The target is tRNA(adenine(34)) deaminase from Pseudomonadota.

Target sequence: MRTPVLQRRRLLVLSAFLPALRAQAVPPGQRWYEAAEAMRRLALSWGDQPYGAVVVQGDRIVGKGPSRVIQRKDPNAHAEREAIRDARERFGAEVLRGAVLYSTSRPCAWCEAAAAEAGIARMIHGADLQDAGAPVR

Starting nanobody (numbered sequentially, not by an antibody scheme): EVQLVESGGGVVQPGRSLRLSCAASGFTISSSEMHWVRQAPGKGLEWIGNIYSDGDTMYNPSLKSLVTISRDDSTNTLYLQMNSLRAEDTAIYYCARATYGEEAKLYWGKGTLVTVSS

Predicted structure:
């Protein structure tokens, strides 16, 4: 390592890099999966199916979806569709474009179709953050 | 019209087993996703599990070791086997058919009462 002057410049450069290092030290998807898991646990606490999902736009959760199929007696109330509905109700349909869907389980074809219609960019699922890609249909 | 009729409920002692039946009419049971749901006195609905059209099953994790869902396609009947019954299993048990798409609808049976009492 170089002399104190380089340490001051290295500290300034390290300070400039420190935010980038801290941003990459925490996998960005893990906290979103944990939020989806919280929705799964909430659904179970209501006696619903064990599924949870969230919709993320940029650095914010914009939609939360515990499964409500049983509680609402609505076969369409799967976790993914509930998260999309919640985002649309809270922020309008534009917030969904380019958003990322995080689910505790792989979305079914019906939920994938809803995600595609909403403009979701990626579907991530499971604790290992599997990327199922852009929804189709 | 779609009809679902549950049967096999009654009073049973803790620790015993019980099999509930759901006779379906108006549709072929193997063509639909079928569910069992229960409602304990004073509580909300609780999902027990389902069977998909291809025969795969899924269960509420807290009940998985205690229940088994099956169906008999020749009699168009859904079953719920419950083992090691406990007082907290006292509930009205419903079968339900889920359909999806634009005509999504949840068809419910009348329910059958199971009382687990010593």
């Amino acid at each position: 390592m170089r002399t104190p002057v380089l340490q001051r410049r290295r500290l300034l450069v390290l300070s400039a890099f420190l935010p980038a290092l801290r941003a990459q030290a925490v996998p960005p998807g893990q906290r979103w999966y944990e939020a989806a898991e919280a929705m799964r646990r909430l659904a179970l606490s209501w006696g619903d199916q064990p599924y949870g999902a969230v919709v993320v736009q940029g650095d914010r959760i914009v939609g939360k979806g515990p499964s409500r199929v049983i509680q609402r007696k609505d076969p369409n109330a799967h976790a993914e569709r509930e998260a999309i509905r919640d985002a649309r109700e809270r922020f309008g349909a534009e917030v969904l474009r380019g958003a990322v869907l995080y689910s505790t389980s792989r979305p079914c074809a019906w939920c994938e179709a809803a995600a595609a219609e909403a403009g979701i960019a990626r579907m991530i699922h499971g604790a290992d953050l599997q990327d199922a890609g852009a929804p189709v249909r | 019209e779609v009809q679902l009729v549950e049967s096999g409920g009654g009073v049973v002692q803790p620790g015993r087993s019980l099999r509930l039946s759901c006779a379906a009419s108006g549709f072929t049971i193997s063509s639909s996703e079928m569910h069992w749901v229960r409602q304990a006195p004073g509580k909300g609905l609780e999902w027990i599990g389902n069977i998909y059209s291809d025969g795969d099953t899924m269960y509420n994790p807290s009940l998985k070791s205690l229940v088994t869902i099956s169906r008999d396609d020749s009699t168009n009947t859904l079953y719920l086997q419950m083992n090691s019954l406990r007082a907290e299993d006292t509930a009205i048990y419903y079968c339900a058919r889920a359909t999806y798409g634009e005509e999504a609808k949840l068809y419910w049976g009348k329910g059958t009462l199971v009382t687990v009492s010593s």

All structures and binding effects here come from calculation rather than experiment.

## Round 1: positions 52 and 98

Mutating the binder's tyrosine 52 to arginine and alanine 98 to aspartate is predicted to weaken binding. Originally, Tyr52 in CDR2 only grazes target Tyr51, and Ala98 in CDR3 only grazes target Pro75. The variant cannot be placed reliably, so its contacts are unknown. Two new charges beside uncharged rings may be costly to desolvate. The starting design remains the current lead.

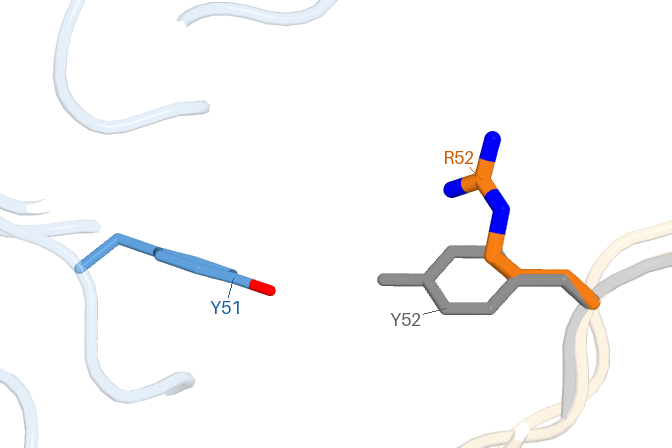
Tyrosine 52 to arginine, overlaid on the earlier pose, with the old side chain gray, the new one orange and target Tyr51 blue. Dashes in these pictures mark polar contacts in a single prediction; the text goes by what most predictions agree on, which may be fewer bonds.

## Round 2: positions 98, 100 and 101

Alanine 98 to leucine, tyrosine 100 to serine and glycine 101 to leucine, all in CDR3, together rank worse than the current lead. In the lead, Tyr100 rests against target Pro75 and His78, Ala98 brushes that same proline, and Gly101 brushes target Asn76 and Trp110. No dependable pose emerges afterward. Losing the ring or crowding the loop with leucines could each be responsible.

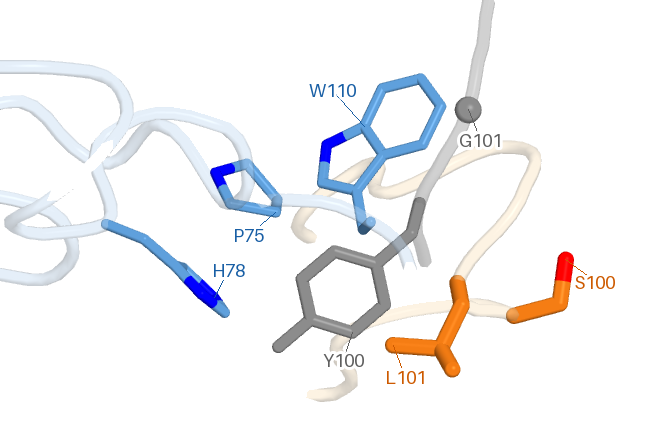
Glycine 101 to leucine and tyrosine 100 to serine, overlaid on the earlier pose near target Pro75, His78 and Trp110.

## Round 3: isoleucines at 100 and 106

With tyrosine 100 to isoleucine and leucine 106 to isoleucine, computed binding goes down. Both original CDR3 residues lie against target Pro75, with Tyr100 also reaching target His78 and Leu106 reaching target Lys73. The new arrangement is uncertain. Isoleucine is hydrophobic but branches next to the backbone, so the problem may be shape.

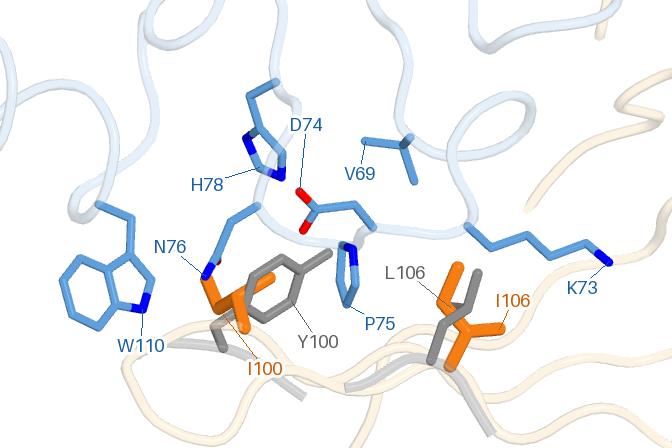
Leucine 106 and tyrosine 100 each changed to isoleucine, with target residues including Lys73, Pro75 and His78.

## Round 4: threonine 100 and valine 106

Tyrosine 100 to threonine plus leucine 106 to valine is predicted to destabilize the complex. Both replacements are shorter and might cover less of target Lys73, Pro75 and His78 than the originals do, though there is no trustworthy model of the variant to confirm it.

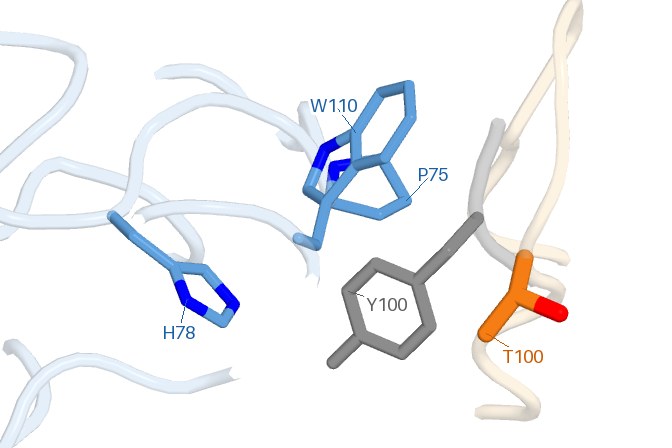
Tyrosine 100 to threonine, superimposed on the earlier pose beside target Pro75, His78 and Trp110.

## Round 5: positions 104 and 105

The variant with alanine 104 to tyrosine and lysine 105 to tryptophan is expected to be a weaker binder. In the current lead's CDR3, Ala104 sits against target Pro75, which Lys105 only skims. Two large aromatics may not fit this stretch of loop, but their placement is unresolved.

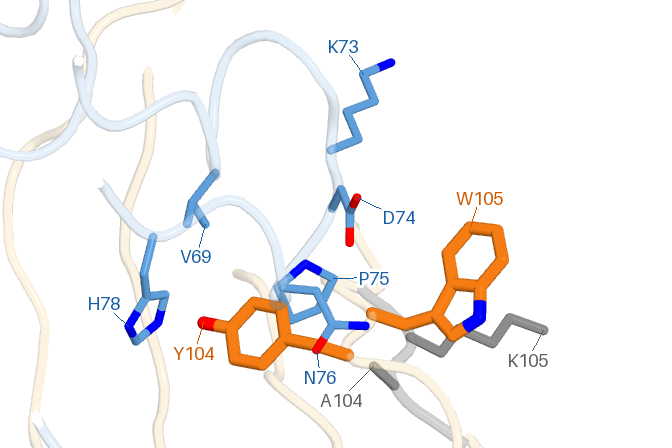
Alanine 104 to tyrosine and lysine 105 to tryptophan, overlaid on the earlier pose around target Asp74, Pro75 and Asn76.

## Round 6: positions 58 and 106

Changing methionine 58 to tryptophan and leucine 106 to tyrosine lowers computed binding. Met58 in CDR2 leans on target Tyr51, and Leu106 on target Lys73 and Pro75. The variant finds no convincing pose. Rigid rings may adapt to these surfaces less easily than aliphatic chains, although either mutation could account for the loss.

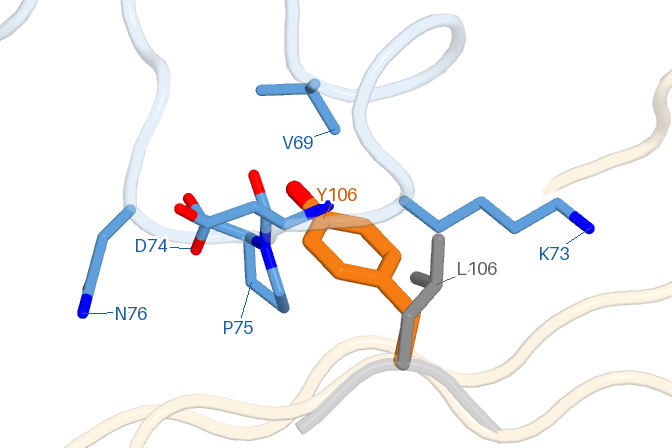
Leucine 106 to tyrosine, laid over the earlier pose near target Val69, Lys73 and Pro75.

## Round 7: positions 56 and 104

Aspartate 56 to serine with alanine 104 to proline ranks worse. Asp56 in CDR2 has no persistent contact with the target, while Ala104 touches target Pro75. With no reliable structure for the variant, the contacts do not explain the result or show which mutation matters.

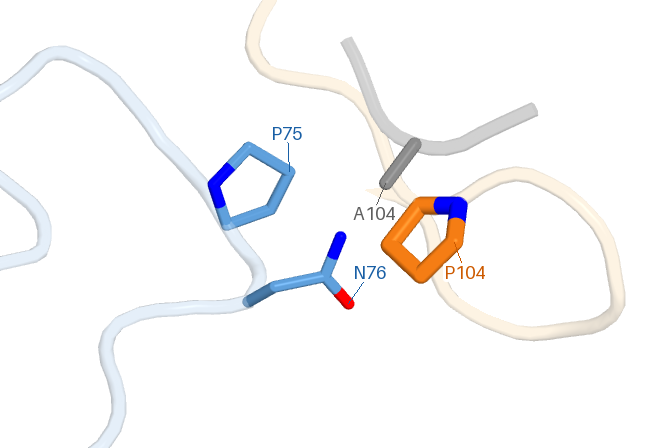
Alanine 104 to proline, with target Pro75 and Asn76.

## Round 8: positions 99 and 106

Threonine 99 to valine and leucine 106 to histidine are together predicted to weaken binding. Thr99 in CDR3 makes only glancing contact with target Pro75, whereas Leu106 nestles against both it and target Lys73. The new contacts are uncertain, but a polar histidine may be a poor partner for a proline ring and the hydrocarbon stem of a lysine.

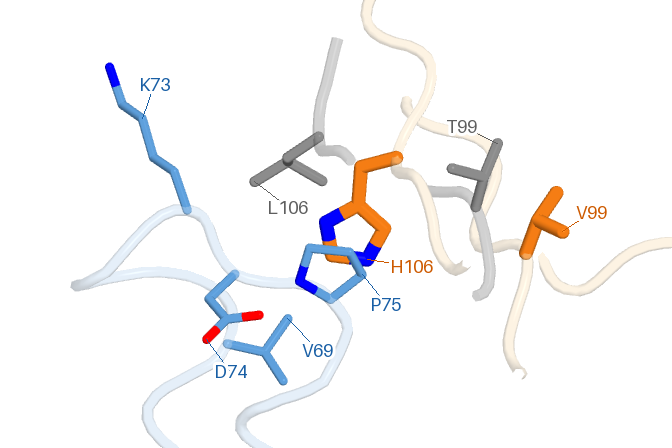
Leucine 106 to histidine and threonine 99 to valine, with target Val69, Lys73, Asp74 and Pro75.

## Round 9: positions 58 and 100

After mutating methionine 58 to tyrosine and tyrosine 100 to valine, computed binding falls. This alters two patches at once: Met58 against target Tyr51, and Tyr100 against target Pro75 and His78. The resulting pose is too uncertain to say which suffers. The starting design is still the current lead.

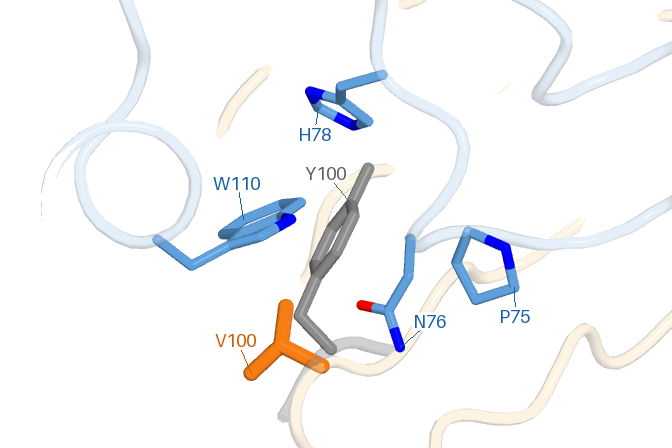
Tyrosine 100 to valine, with target Pro75, Asn76, His78 and Trp110.

## Round 10: positions 105 and 106

Lysine 105 to glutamate with leucine 106 to methionine is predicted to strengthen binding. The partners stay the same: position 105 skims target Pro75, and position 106 lies against target Lys73 and Pro75. Unbranched methionine may mold to that surface better, and the charge reversal may suit the neighborhood of target Lys73. This round cannot separate the two, and both mutations enter the current lead.

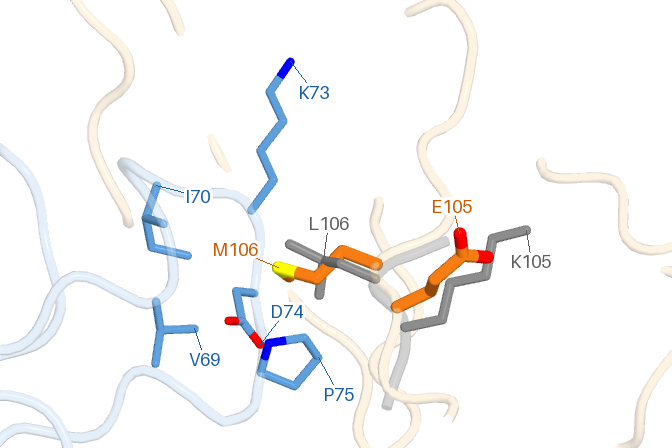
Leucine 106 to methionine and lysine 105 to glutamate, with target residues including Ile70, Lys73 and Pro75.

## Round 11: positions 100 and 104

Tyrosine 100 to tryptophan plus alanine 104 to leucine ranks far worse. In the current lead, Tyr100 contacts target Pro75 and Trp110, and Ala104 meets the same proline. The variant has no well-defined pose. Enlarging two side chains that converge on one target residue plausibly overcrowds it, and neither mutation is kept.

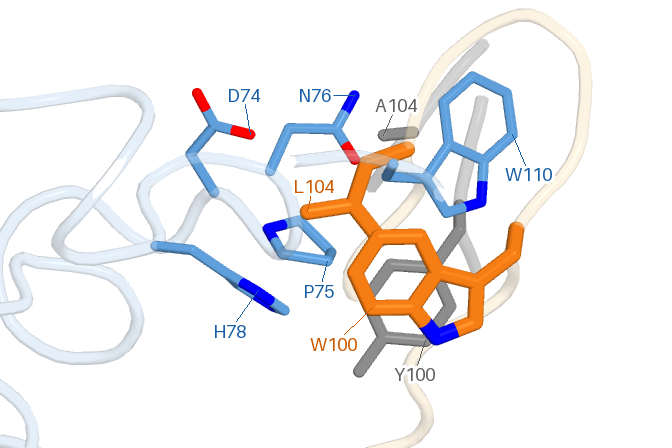
Tyrosine 100 to tryptophan and alanine 104 to leucine, overlaid on the earlier pose near target Pro75, His78 and Trp110.

## Round 12: positions 99 and 104

Combining threonine 99 to valine with alanine 104 to proline is predicted to stabilize the complex. Val99 grazes target Pro75 just as threonine does, while Pro104 keeps alanine's contact with target Pro75 and adds target Asn76. The proline ring may supply compact packing surface while stiffening CDR3.

Both mutations join the current lead. Each also appears in a losing pair (rounds 7 and 8), so the accompanying mutations or the background sequence evidently matter.

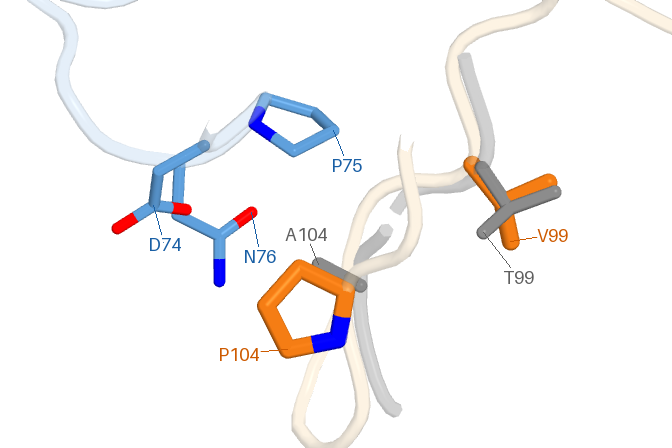
Alanine 104 to proline and threonine 99 to valine, with target Asp74, Pro75 and Asn76.

## Round 13: positions 58, 59 and 104

Methionine 58 to aspartate, tyrosine 59 to leucine and proline 104 to isoleucine give what is expected to be a much weaker binder. In the current lead, Met58 touches target Tyr51, Pro104 touches target Pro75 and Asn76, and Tyr59 in CDR2 has no lasting target contact. The variant cannot be positioned with confidence. A charge beside the target's aromatic ring, a looser CDR3 or a disturbed CDR2 could all contribute.

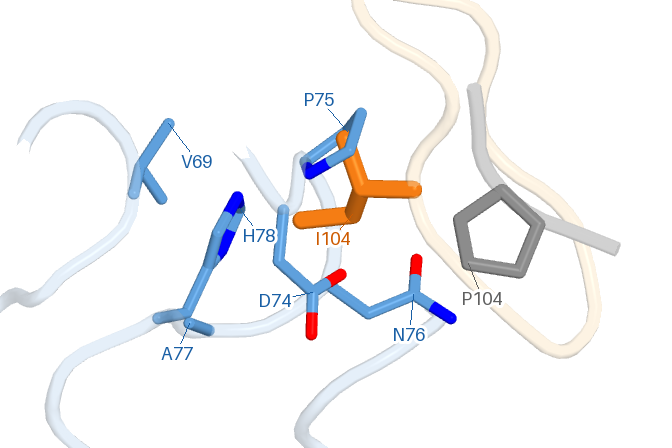
Proline 104 to isoleucine, superimposed on the earlier pose around target Pro75, Asn76 and His78.

## Round 14: positions 52, 100 and 103

With tyrosine 52 to histidine, tyrosine 100 to threonine and glutamate 103 to asparagine, computed binding goes up. The contacts do not explain why. In the current lead, Tyr52 hydrogen-bonds to target Tyr51, whereas His52 has no consistent partner. Thr100 keeps target Pro75 but gives up target His78, and position 103 in CDR3 makes no regular contact either way.

All three mutations carry forward. At least in this background, position 100 does not need an aromatic ring.

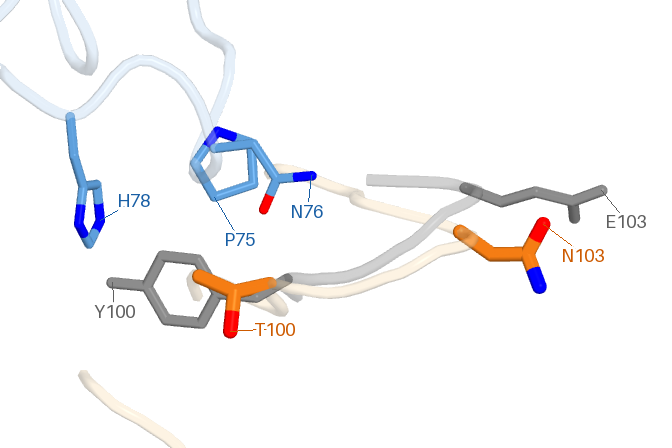
Tyrosine 100 to threonine and glutamate 103 to asparagine, with target Pro75, Asn76 and His78.

## Round 15: position 106

Reverting methionine 106 to leucine, with nothing else changed, is predicted to weaken binding sharply. Both side chains lie against target Lys73 and Pro75, so the difference presumably comes from how well they fit. Methionine's longer, flexible chain may follow the lysine stem and proline ring more closely than forked leucine can. The result suggests that methionine contributes to the gain in round 10, and Met106 stays.

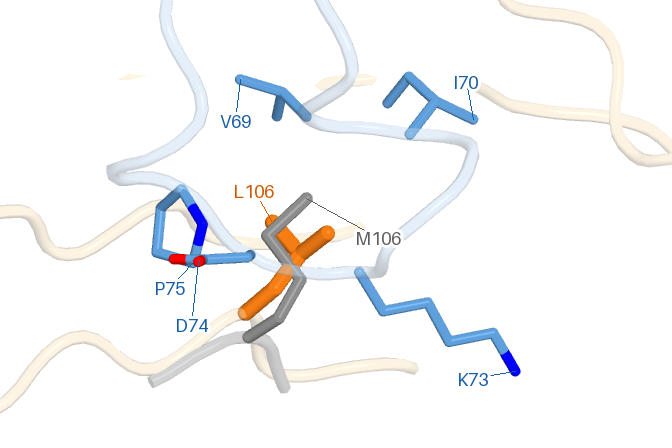
Methionine 106 to leucine, with target residues including Ile70, Lys73 and Pro75.

## Round 16: position 58

Methionine 58 to proline, on its own, ranks better. Met58 rests on target Tyr51, while Pro58 only just reaches it, so added contact there cannot be the reason. Proline may instead hold the CDR2 backbone in a shape that suits the neighboring interface. This variant becomes the current lead.

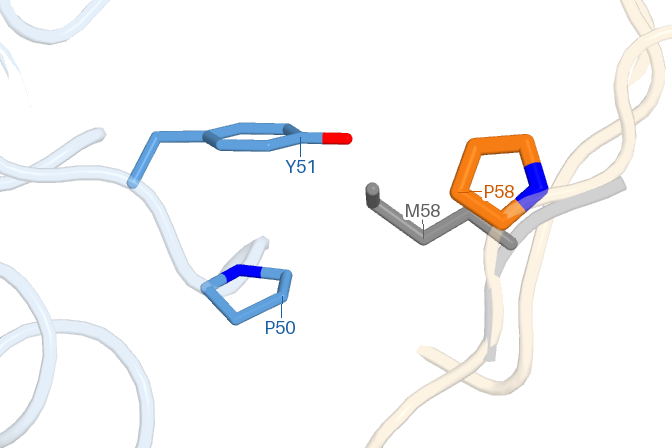
Methionine 58 to proline, with target Pro50 and Tyr51.

## Round 17: positions 58 and 105

Proline 58 to leucine with glutamate 105 to phenylalanine is predicted to destabilize the complex substantially. In the current lead, Pro58 lightly touches target Tyr51 and Glu105 lightly touches target Pro75, and the variant yields no credible pose. Such marginal contacts explain little, so lost backbone restraint, lost charge or added bulk may be the cause. Neither mutation is retained.

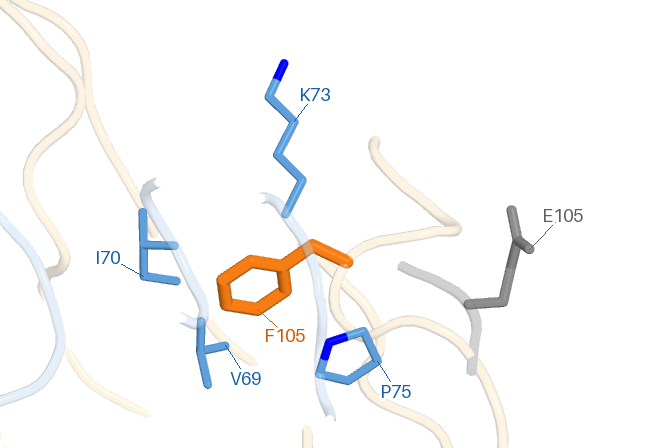
Glutamate 105 to phenylalanine, overlaid on the earlier pose near target Val69, Ile70, Lys73 and Pro75.

## What the predictions favor

The best design is the lead from round 16, which ranks far better than the start. It carries His52, Pro58, Val99, Thr100, Asn103, Pro104, Glu105 and Met106.

Final sequence: EVQLVESGGGVVQPGRSLRLSCAASGFTISSSEMHWVRQAPGKGLEWIGNIHSDGDTPYNPSLKSLVTISRDDSTNTLYLQMNSLRAEDTAIYYCARAVTGENPEMYWGKGTLVTVSS

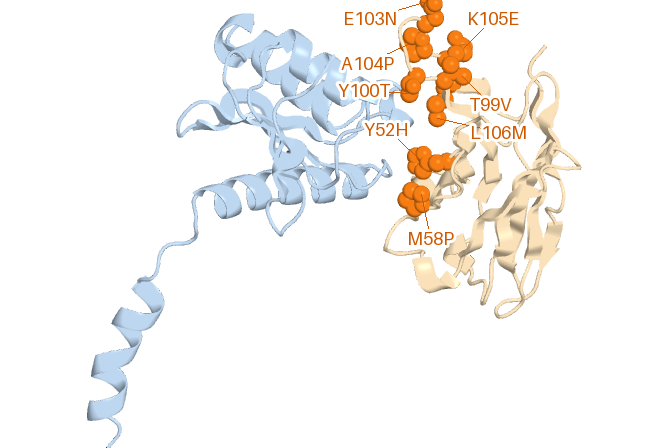
The whole final complex, with the target pale blue, the binder pale orange and side chains that differ from the start as orange spheres.

The final interface is predicted with confidence, and much of it comes from the nanobody's framework. Val37, Leu45 and Trp47 gather around target Ile70, with Trp47 also covering target Gln49 and Pro50. Binder Pro61 meets target Leu44 and Pro50, and binder Trp108 lies on target Lys73. Backbone hydrogen bonds link binder Leu45 to target Gln71 and binder Trp47 to target Gly47. The models support keeping these hydrophobic framework residues, although no round tests them.

In CDR3, the predictions favor compact or flexible side chains around target Pro75: Thr100, Pro104 and Met106, alongside Gly101, whose backbone hydrogen-bonds to target Asn76. The clearest preferences, each isolated by a single mutation, are methionine over leucine at 106 and, in CDR2, proline over methionine at 58. The other retained mutations are supported only as groups.

The predictions disfavor added bulk around target Pro75. Variants with tryptophan at binder position 100, tyrosine, leucine or isoleucine at 104, or an aromatic at 105 or 106 all rank worse, as do those with valine or isoleucine at 106, though each carries other mutations too. Overall, they favor a hydrophobic framework face on target Ile70 and a close-fitting CDR3, with methionine reaching across target Lys73 and Pro75.